Biochemist: The target is a DUF695 domain-containing protein, or perhaps one domain of it. Where is the site?

Structural biologist: It spans a helix, the strands that follow, and nearby loops. Every structure and outcome here is computed; nothing is measured.

Biochemist: The target sequence is: MLYDGGMTDENCTTTTVRMFPDYADTVLWLVFPIDYEDTGLSPDLIHQLDAWEQSYYEALDADFNWKSAEEARTFTQTGIDLAGQVANELGEEFVVEFASYEHHAPTYTVQSRSPADNDEAFAAFSTIVAELDAEDERAAQLVAEAGPDGEWTAYAPLSGETFTPGKHVPRTEDVD

The starting minibinder, our initial working design, is: MPPLSPAAERIYRLVSRGYDPEAYRRFLAFLVRNPGDEIEITIGGRVELIFDVRSLRESIRRLRQ

The two are predicted to dock like this:
């Protein structure tokens, strides 16, 4: 059992959750988007976050500009309110950061001063953070072991395509 | 079209020795051409690391409708 020293877990440092829409079916991000179904947040809050996300897309014209300054302001104001609600559910170990797309809007940051209002959400996000930290540590070790001349490749199993970052092969260019 | 998710940038930064905008752009193009749940990374020819790009794939798929 890990009860004595291990449960004080150094991963209890403050973690930043970012809020922004970016066409990922969620507005909640650590490094990558977190599906609403995996967050453990209250259903009411999830519904509001999803509605806020959709309102952002509806507030843009075909060139991805705000249809009006009022809609940009509303996006910011609603985002600030929702960031506070997310912070309250997650508790003091998480900071919620919202950098509005409204021109000149300052980045909003909020952190609850109390433990999580929602234990399920706290547990879900804490598990994701622990997995991210373990993965980052593994990657750092692999890069270090490969040495300064070590190179990497990426492989897409579904297509069989391989990516190599250091070599540019002149063919049909990567234009997608 | 909005920029791809921070997940792609994270993967690139973890495995690369420094940020190269041109290599990163080609990596994004690789991801766009290969919308899968996971990408396998080999570092130094000896190890594999699997990264979850699931939500990046979903965003790309929705935008292509």
């Amino acid at each position: 059992m890990l009860y004595d020293g291990g449960m004080t877990d150094e991963n209890c440092t403050t973690t930043t959750v970012r809020m922004f829409p970016d066409y990922a079916d969620t507005v909640l991000w650590l490094v990558f988007p977190i599906d609403y179904e995996d967050t453990g947040l209250s259903p009411d809050l999830i519904h509001q976050l999803d509605a806020w996300e959709q309102s952002y897309y509806e507030a843009l014209d075909a060139d991805f500009n705000w249809k009006s300054a009022e809609e940009a302001r509303t996006f910011t104001q609603t985002g600030i309110d929702l960031a506070g609600q997310v912070a309250n559910e997650l508790g003091e170990e998480f900071v919620v950061e919202f950098a509005s797309y409204e021109h000149h809007a300052p980045t909003y940051t909020v952190q609850s001063r109390s433990p999580a209002d929602n234990d399920e959400a706290f547990a879900a996000f804490s598990t994701i953070v622990a997995e991210l930290d373990a993965e980052d540590e593994r990657a750092a070790q692999l890069v270090a072991e490969a040495g300064p001349d070590g190179e990497w490749t990426a492989y897409a199993p579904l297509s069989g395509e391989t990516f190599t970052p250091g070599k540019h092969v002149p063919r049909t260019e990567d234009v997608d | 079209m909005p920029p791809l998710s921070p997940a792609a940038e994270r993967i690139y930064r973890l495995v690369s020795r420094g940020y190269d905008p041109e290599a990163y752009r080609r990596f994004l193009a690789f991801l766009v051409r290969n919308p899968g749940d996971e990408i396998e990374i080999t570092i130094g020819g000896r190890v594999e690391l699997i990264f979850d790009v699931r939500s990046l794939r979903e965003s790309i798929r929705r935008l292509r409708q």

Every change is in the binder. First come histidine in place of Arg26 and tyrosine in place of Ile39. Is that a stronger binder or a weaker one?

Structural biologist: Far weaker, as predicted, with no reliable pose. Arg26, in helix 2, lies against the target's Phe163 and hydrogen-bonds to the Pro165 backbone. Ile39, in strand 1, covers the target's Ala154 and Ala156. Histidine may lack the reach, or tyrosine may be too bulky.

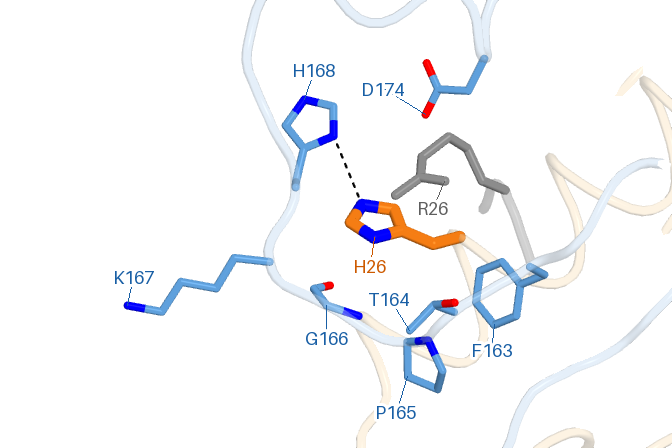
Histidine in place of Arg26 near the target's Phe163 and Pro165, with the old side chain gray, the new orange and target residues blue. The close-ups each come from a single predicted structure, whose polar contacts are dashed; the discussion ignores those that don't recur across predictions.

Biochemist: Does binding get worse or better with aspartate in place of Glu40 and lysine in place of Ile43?

Structural biologist: Much worse, most likely, and the model cannot place the binder with confidence. In strand 1, Glu40 pairs backbones with the target's Tyr155, while Ile43 meets the target's Leu142 and Val143. Putting a charge against those hydrophobic residues is a plausible cost.

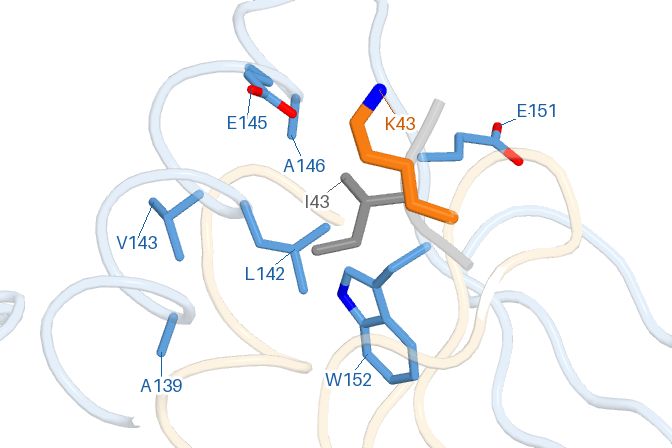
Lysine in place of Ile43, beside the target's Leu142 and Val143.

Biochemist: Do valine in place of Ala7, lysine in place of Arg10 and tyrosine in place of Arg17 damage the interface?

Structural biologist: Yes, predicted binding suffers badly, leaving no trustworthy pose. In helix 1, Ala7 touches the target's Phe32, and Arg10 forms salt bridges with its Glu135 and Asp136. Arg17, in the following loop, hydrogen-bonds to the target's backbone. Lysine keeps the charge, but neither it nor tyrosine reproduces arginine's spread of hydrogen-bond donors.

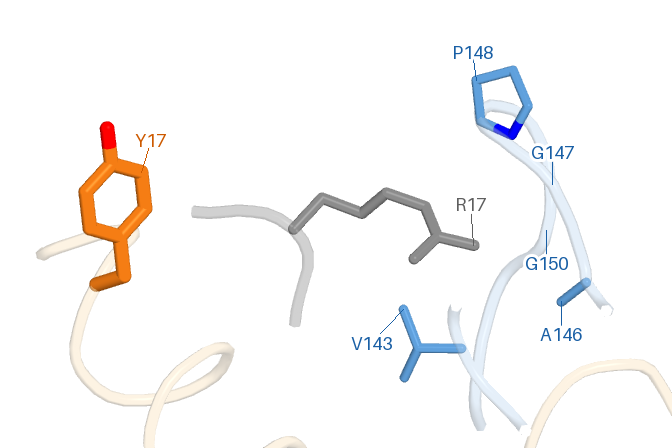
Tyrosine in place of Arg17, laid onto the earlier pose near the target's Val143, Gly147 and Gly150.

Biochemist: With valine in place of Ala29 and phenylalanine in place of Glu58, is the binder stronger or weaker?

Structural biologist: Far stronger in the prediction, so this becomes the working design. Position 29, in helix 2, makes no lasting target contact either way. In strand 3, Glu58 only grazes the target's Tyr23, whereas Phe58 rests on the target's Glu135 and Ala139. A ring plausibly suits that acidic helix better than a carboxylate, though the pose also shifts and neither change is tested alone.

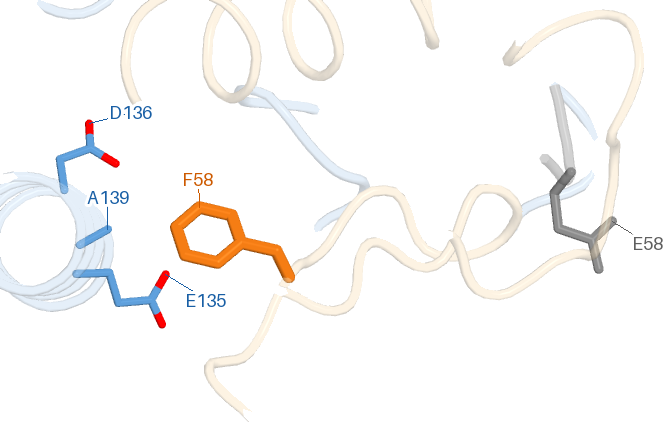
Phenylalanine in place of Glu58 near the target's Glu135 and Ala139, with the old binder laid onto the new pose.

Biochemist: Is binding worse or better with valine in place of Ala23, asparagine in place of Gly44 and arginine in place of Leu56?

Structural biologist: Most likely neither, so the working design stays. Position 23, in helix 2, still touches the target's Pro165. Asn44, in a loop, adds hydrogen bonds to the backbone of the target's Ala146 and Glu151. Arg56, in strand 3, keeps the target's Phe32 and gains its Asp22 and Trp29, but the binder's Pro3 loses Trp29. Extra contacts need not add up to a gain.

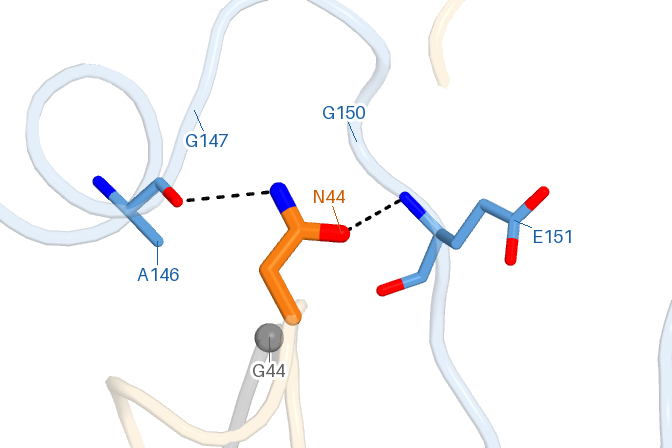
Asparagine in place of Gly44, beside the target's Ala146 and Glu151.

Biochemist: Is the interface harmed by phenylalanine in place of Ile39, tyrosine in place of Gly44 and leucine in place of Ser55?

Structural biologist: Yes, severely in the model, which finds no dependable pose. Ser55, in a loop, only brushes the target. This is another failure with a ring at 39, suggesting limited room over the target's Ala154 and Ala156, although tyrosine might also crowd the turn at 44.

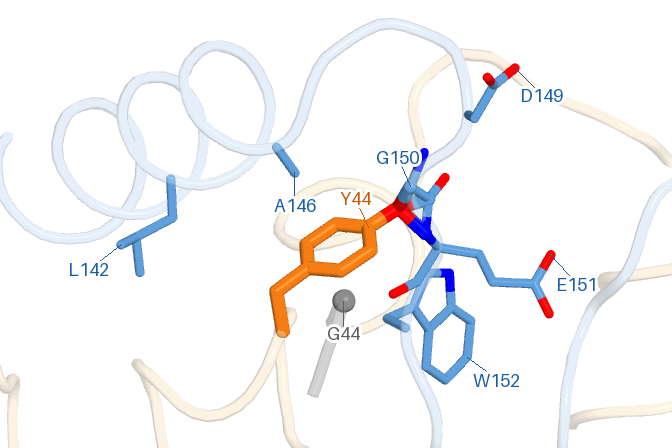
Tyrosine in place of Gly44, near the target's Ala146 and Glu151.

Biochemist: Take glutamate in place of Pro6, phenylalanine in place of Tyr12 and glycine in place of Arg17. Stronger or weaker?

Structural biologist: Weaker, by prediction. In helix 1, Glu6 gains a salt bridge with the target's Arg18, and Phe12 keeps tyrosine's contact with the target's Trp152. Glycine, however, gives up Arg17's hold on the target's Pro148 and Asp149, which may outweigh the new bridge.

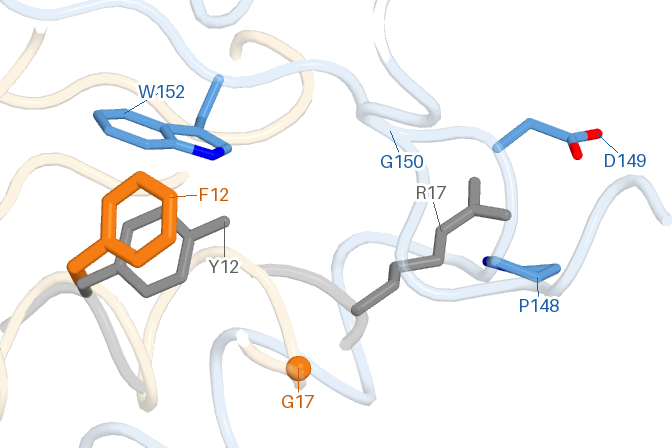
Glycine in place of Arg17 and phenylalanine in place of Tyr12, with the target's Pro148, Asp149 and Trp152.

Biochemist: Which way does binding go with serine in place of Leu14, isoleucine in place of Arg26 and valine in place of Thr42?

Structural biologist: It most likely gets far worse. Ser14, in helix 1, trades leucine's packing on the target's Asp136 and Ala139 for a hydrogen bond to Asp136. Ile26 still meets the target's Phe163 but cannot hydrogen-bond to the Thr164 and Pro165 backbone. Val42 keeps strand 1 paired, so I suspect the other two changes.

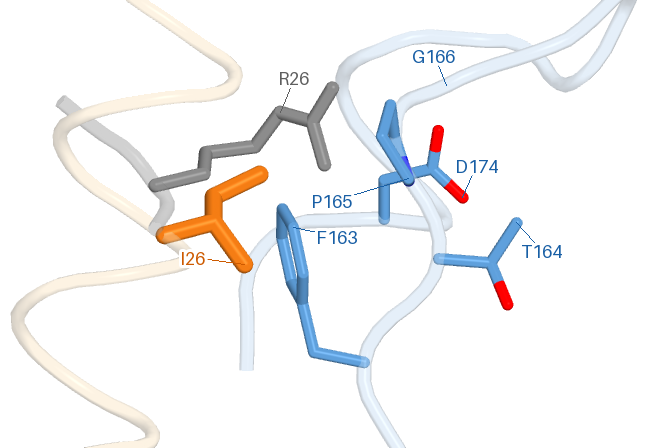
Isoleucine in place of Arg26, beside the target's Phe163, Thr164 and Pro165.

Biochemist: Do asparagine in place of Arg17, leucine in place of Thr42 and tyrosine in place of Ser55 hurt the interface?

Structural biologist: Yes, predicted binding drops steeply. The shorter Asn17 loses the hydrogen bond to the target's Pro148 and hardly reaches that loop. Leu42 keeps its backbone pairing and Tyr55 stays peripheral, while the binder's Leu56 leaves the target's Phe32. Arginine's reach seems valuable at 17, though it is never replaced alone.

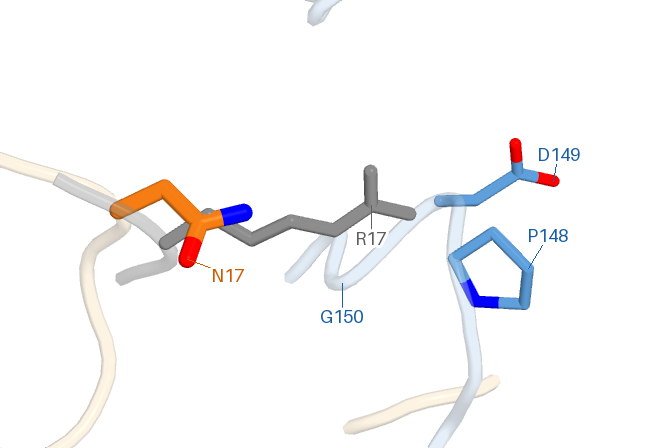
Asparagine in place of Arg17, near the target's Pro148, Asp149 and Gly150.

Biochemist: Do serine in place of Pro3, histidine in place of Asn34 and arginine in place of Leu56 make a stronger or weaker binder?

Structural biologist: A stronger one, the model predicts, and all three join the working design. Ser3, in helix 1, keeps proline's contacts and adds a hydrogen bond to the target's Asp22. His34, in a loop, retains hydrogen bonds to the target's Ser159 and Glu161 and now also lies against Glu161. Arg56 extends from the target's Phe32 to Pro33. It also appears in an earlier neutral step, so credit is hard to assign.

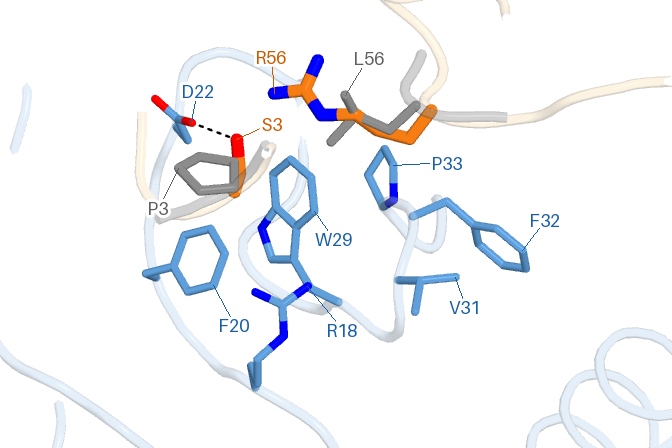
Serine in place of Pro3 and arginine in place of Leu56, with the target's Asp22, Trp29, Phe32 and Pro33.

Biochemist: Does binding worsen or improve with alanine in place of Val15 and valine in place of Ala23?

Structural biologist: It most likely worsens. Ala15, in helix 1, still touches the target's Trp152, and Val23 its Pro165, but the binder's Ser16 loses its hydrogen bond to Trp152. The smaller alanine may support that tryptophan less well.

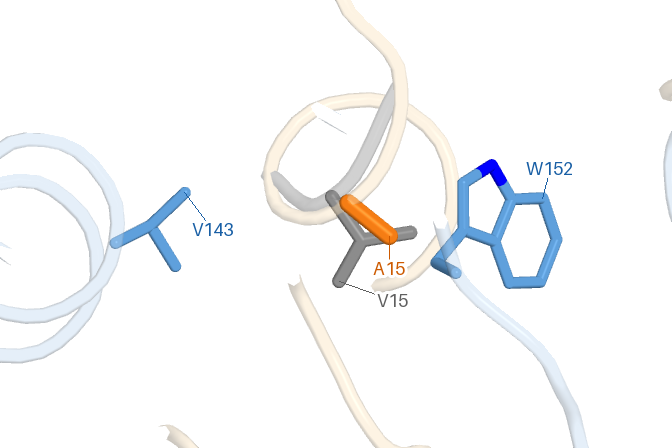
Alanine in place of Val15, beside the target's Val143 and Trp152.

Biochemist: Is there any damage from aspartate in place of Gly36 and asparagine in place of Gly44?

Structural biologist: No, binding likely holds, and the working design is unchanged. Loop position 36 only skims the target's Leu158 either way. Asn44 again adds hydrogen bonds, but the binder's Ile43 loses the target's Ala146 and Trp152, perhaps cancelling the benefit.

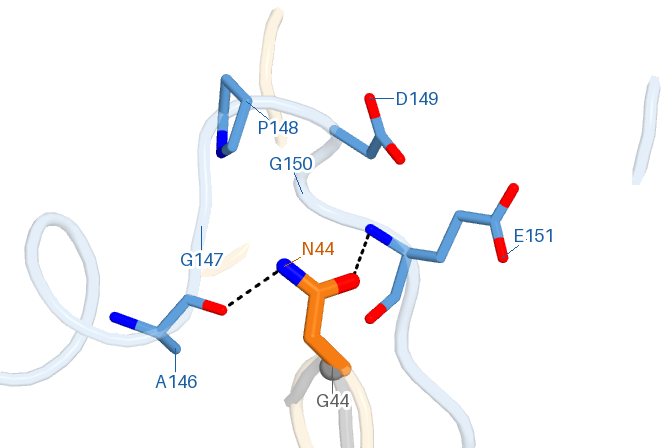
Asparagine in place of Gly44, near the target's Ala146, Gly150 and Glu151.

Biochemist: With proline in place of Ser3, glutamate in place of Pro6 and leucine in place of Ile43, is it stronger or weaker?

Structural biologist: Far weaker, as modelled. Pro3 loses the target's Asp22 and Trp29, while Glu6 again pairs with its Arg18. Leu43 keeps the target's Val143 and Trp152 but misses Ala146 and Gly150, so shape may matter alongside hydrophobicity. The binder's Arg62 also loses its salt bridge to the target's Glu145.

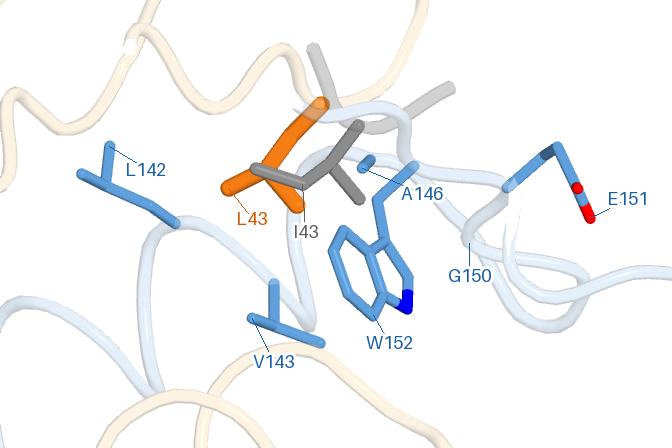
Leucine in place of Ile43, among the target's Val143, Ala146, Gly150 and Trp152.

Biochemist: Is binding worse or better with phenylalanine in place of Leu14 and isoleucine in place of Arg57?

Structural biologist: Much worse, most likely, with no convincing pose. Leu14 sits against the target's Ala139 and Ala140, where a ring may not fit. Arg57, in strand 3, lies on the target's Phe32, which the shorter isoleucine may not reach.

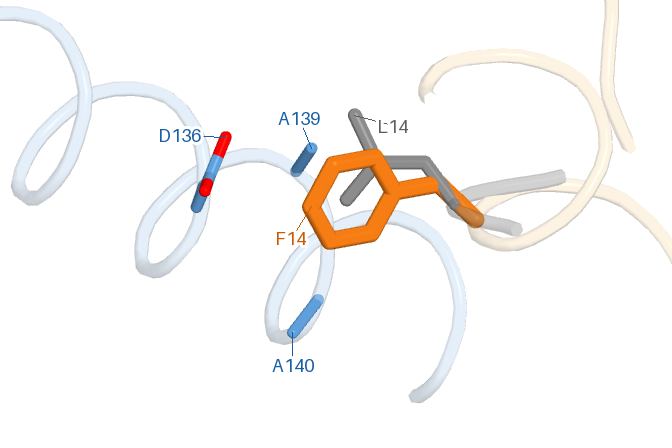
Phenylalanine in place of Leu14, beside the target's Ala139 and Ala140.

Biochemist: Do asparagine in place of Arg10, tyrosine in place of Glu40 and lysine in place of Ile41 damage the interface?

Structural biologist: Yes, predicted binding suffers greatly, and the pose becomes uncertain. Asparagine cannot form Arg10's salt bridges, and lysine brings charge to where Ile41, in strand 1, meets the target's Trp152 and Ala154. Tyrosine could also disturb Glu40's fit against the target's Tyr155 and Pro157.

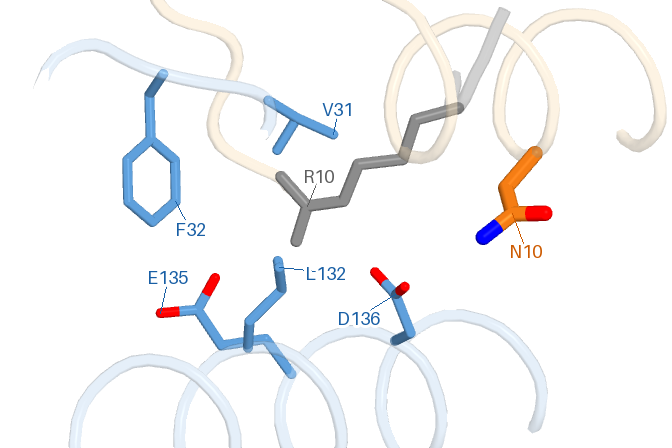
Asparagine in place of Arg10, laid onto the earlier pose near the target's Glu135 and Asp136.

Biochemist: Which design is best overall?

Structural biologist: The working design carrying Ser3, Val29, His34, Arg56 and Phe58, predicted with a confident interface to bind far better than the start. Its sequence is: MPSLSPAAERIYRLVSRGYDPEAYRRFLVFLVRHPGDEIEITIGGRVELIFDVRSRRFSIRRLRQ

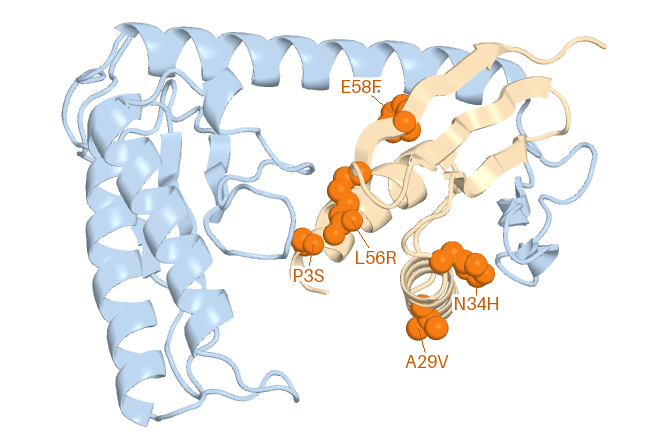
The whole final complex, target pale blue and binder pale orange, with side chains that differ from the start as orange spheres.

Biochemist: What does this target want from a binder?

Structural biologist: The predictions favor a binder strand, positions 40 to 44, paired with the target's Glu151 to Tyr155. They favor isoleucines at 39, 41 and 43, with Val15, Phe27 and Phe30 helping cover the target's Trp152, Ala154 and Phe163. Against the target's helix, they favor leucine at 14, phenylalanine at 58 and arginine at 10 for the acidic residues. Arginines at 17 and 26 reach loop backbones, and serine at 3 reaches the target's Asp22.

Because the changes come in groups, these preferences remain inferences. The predictions argue against rings at 14 or 39, lysine at 41 or 43, trimming Leu14 or Val15, and replacing the arginines at 10, 17 or 26.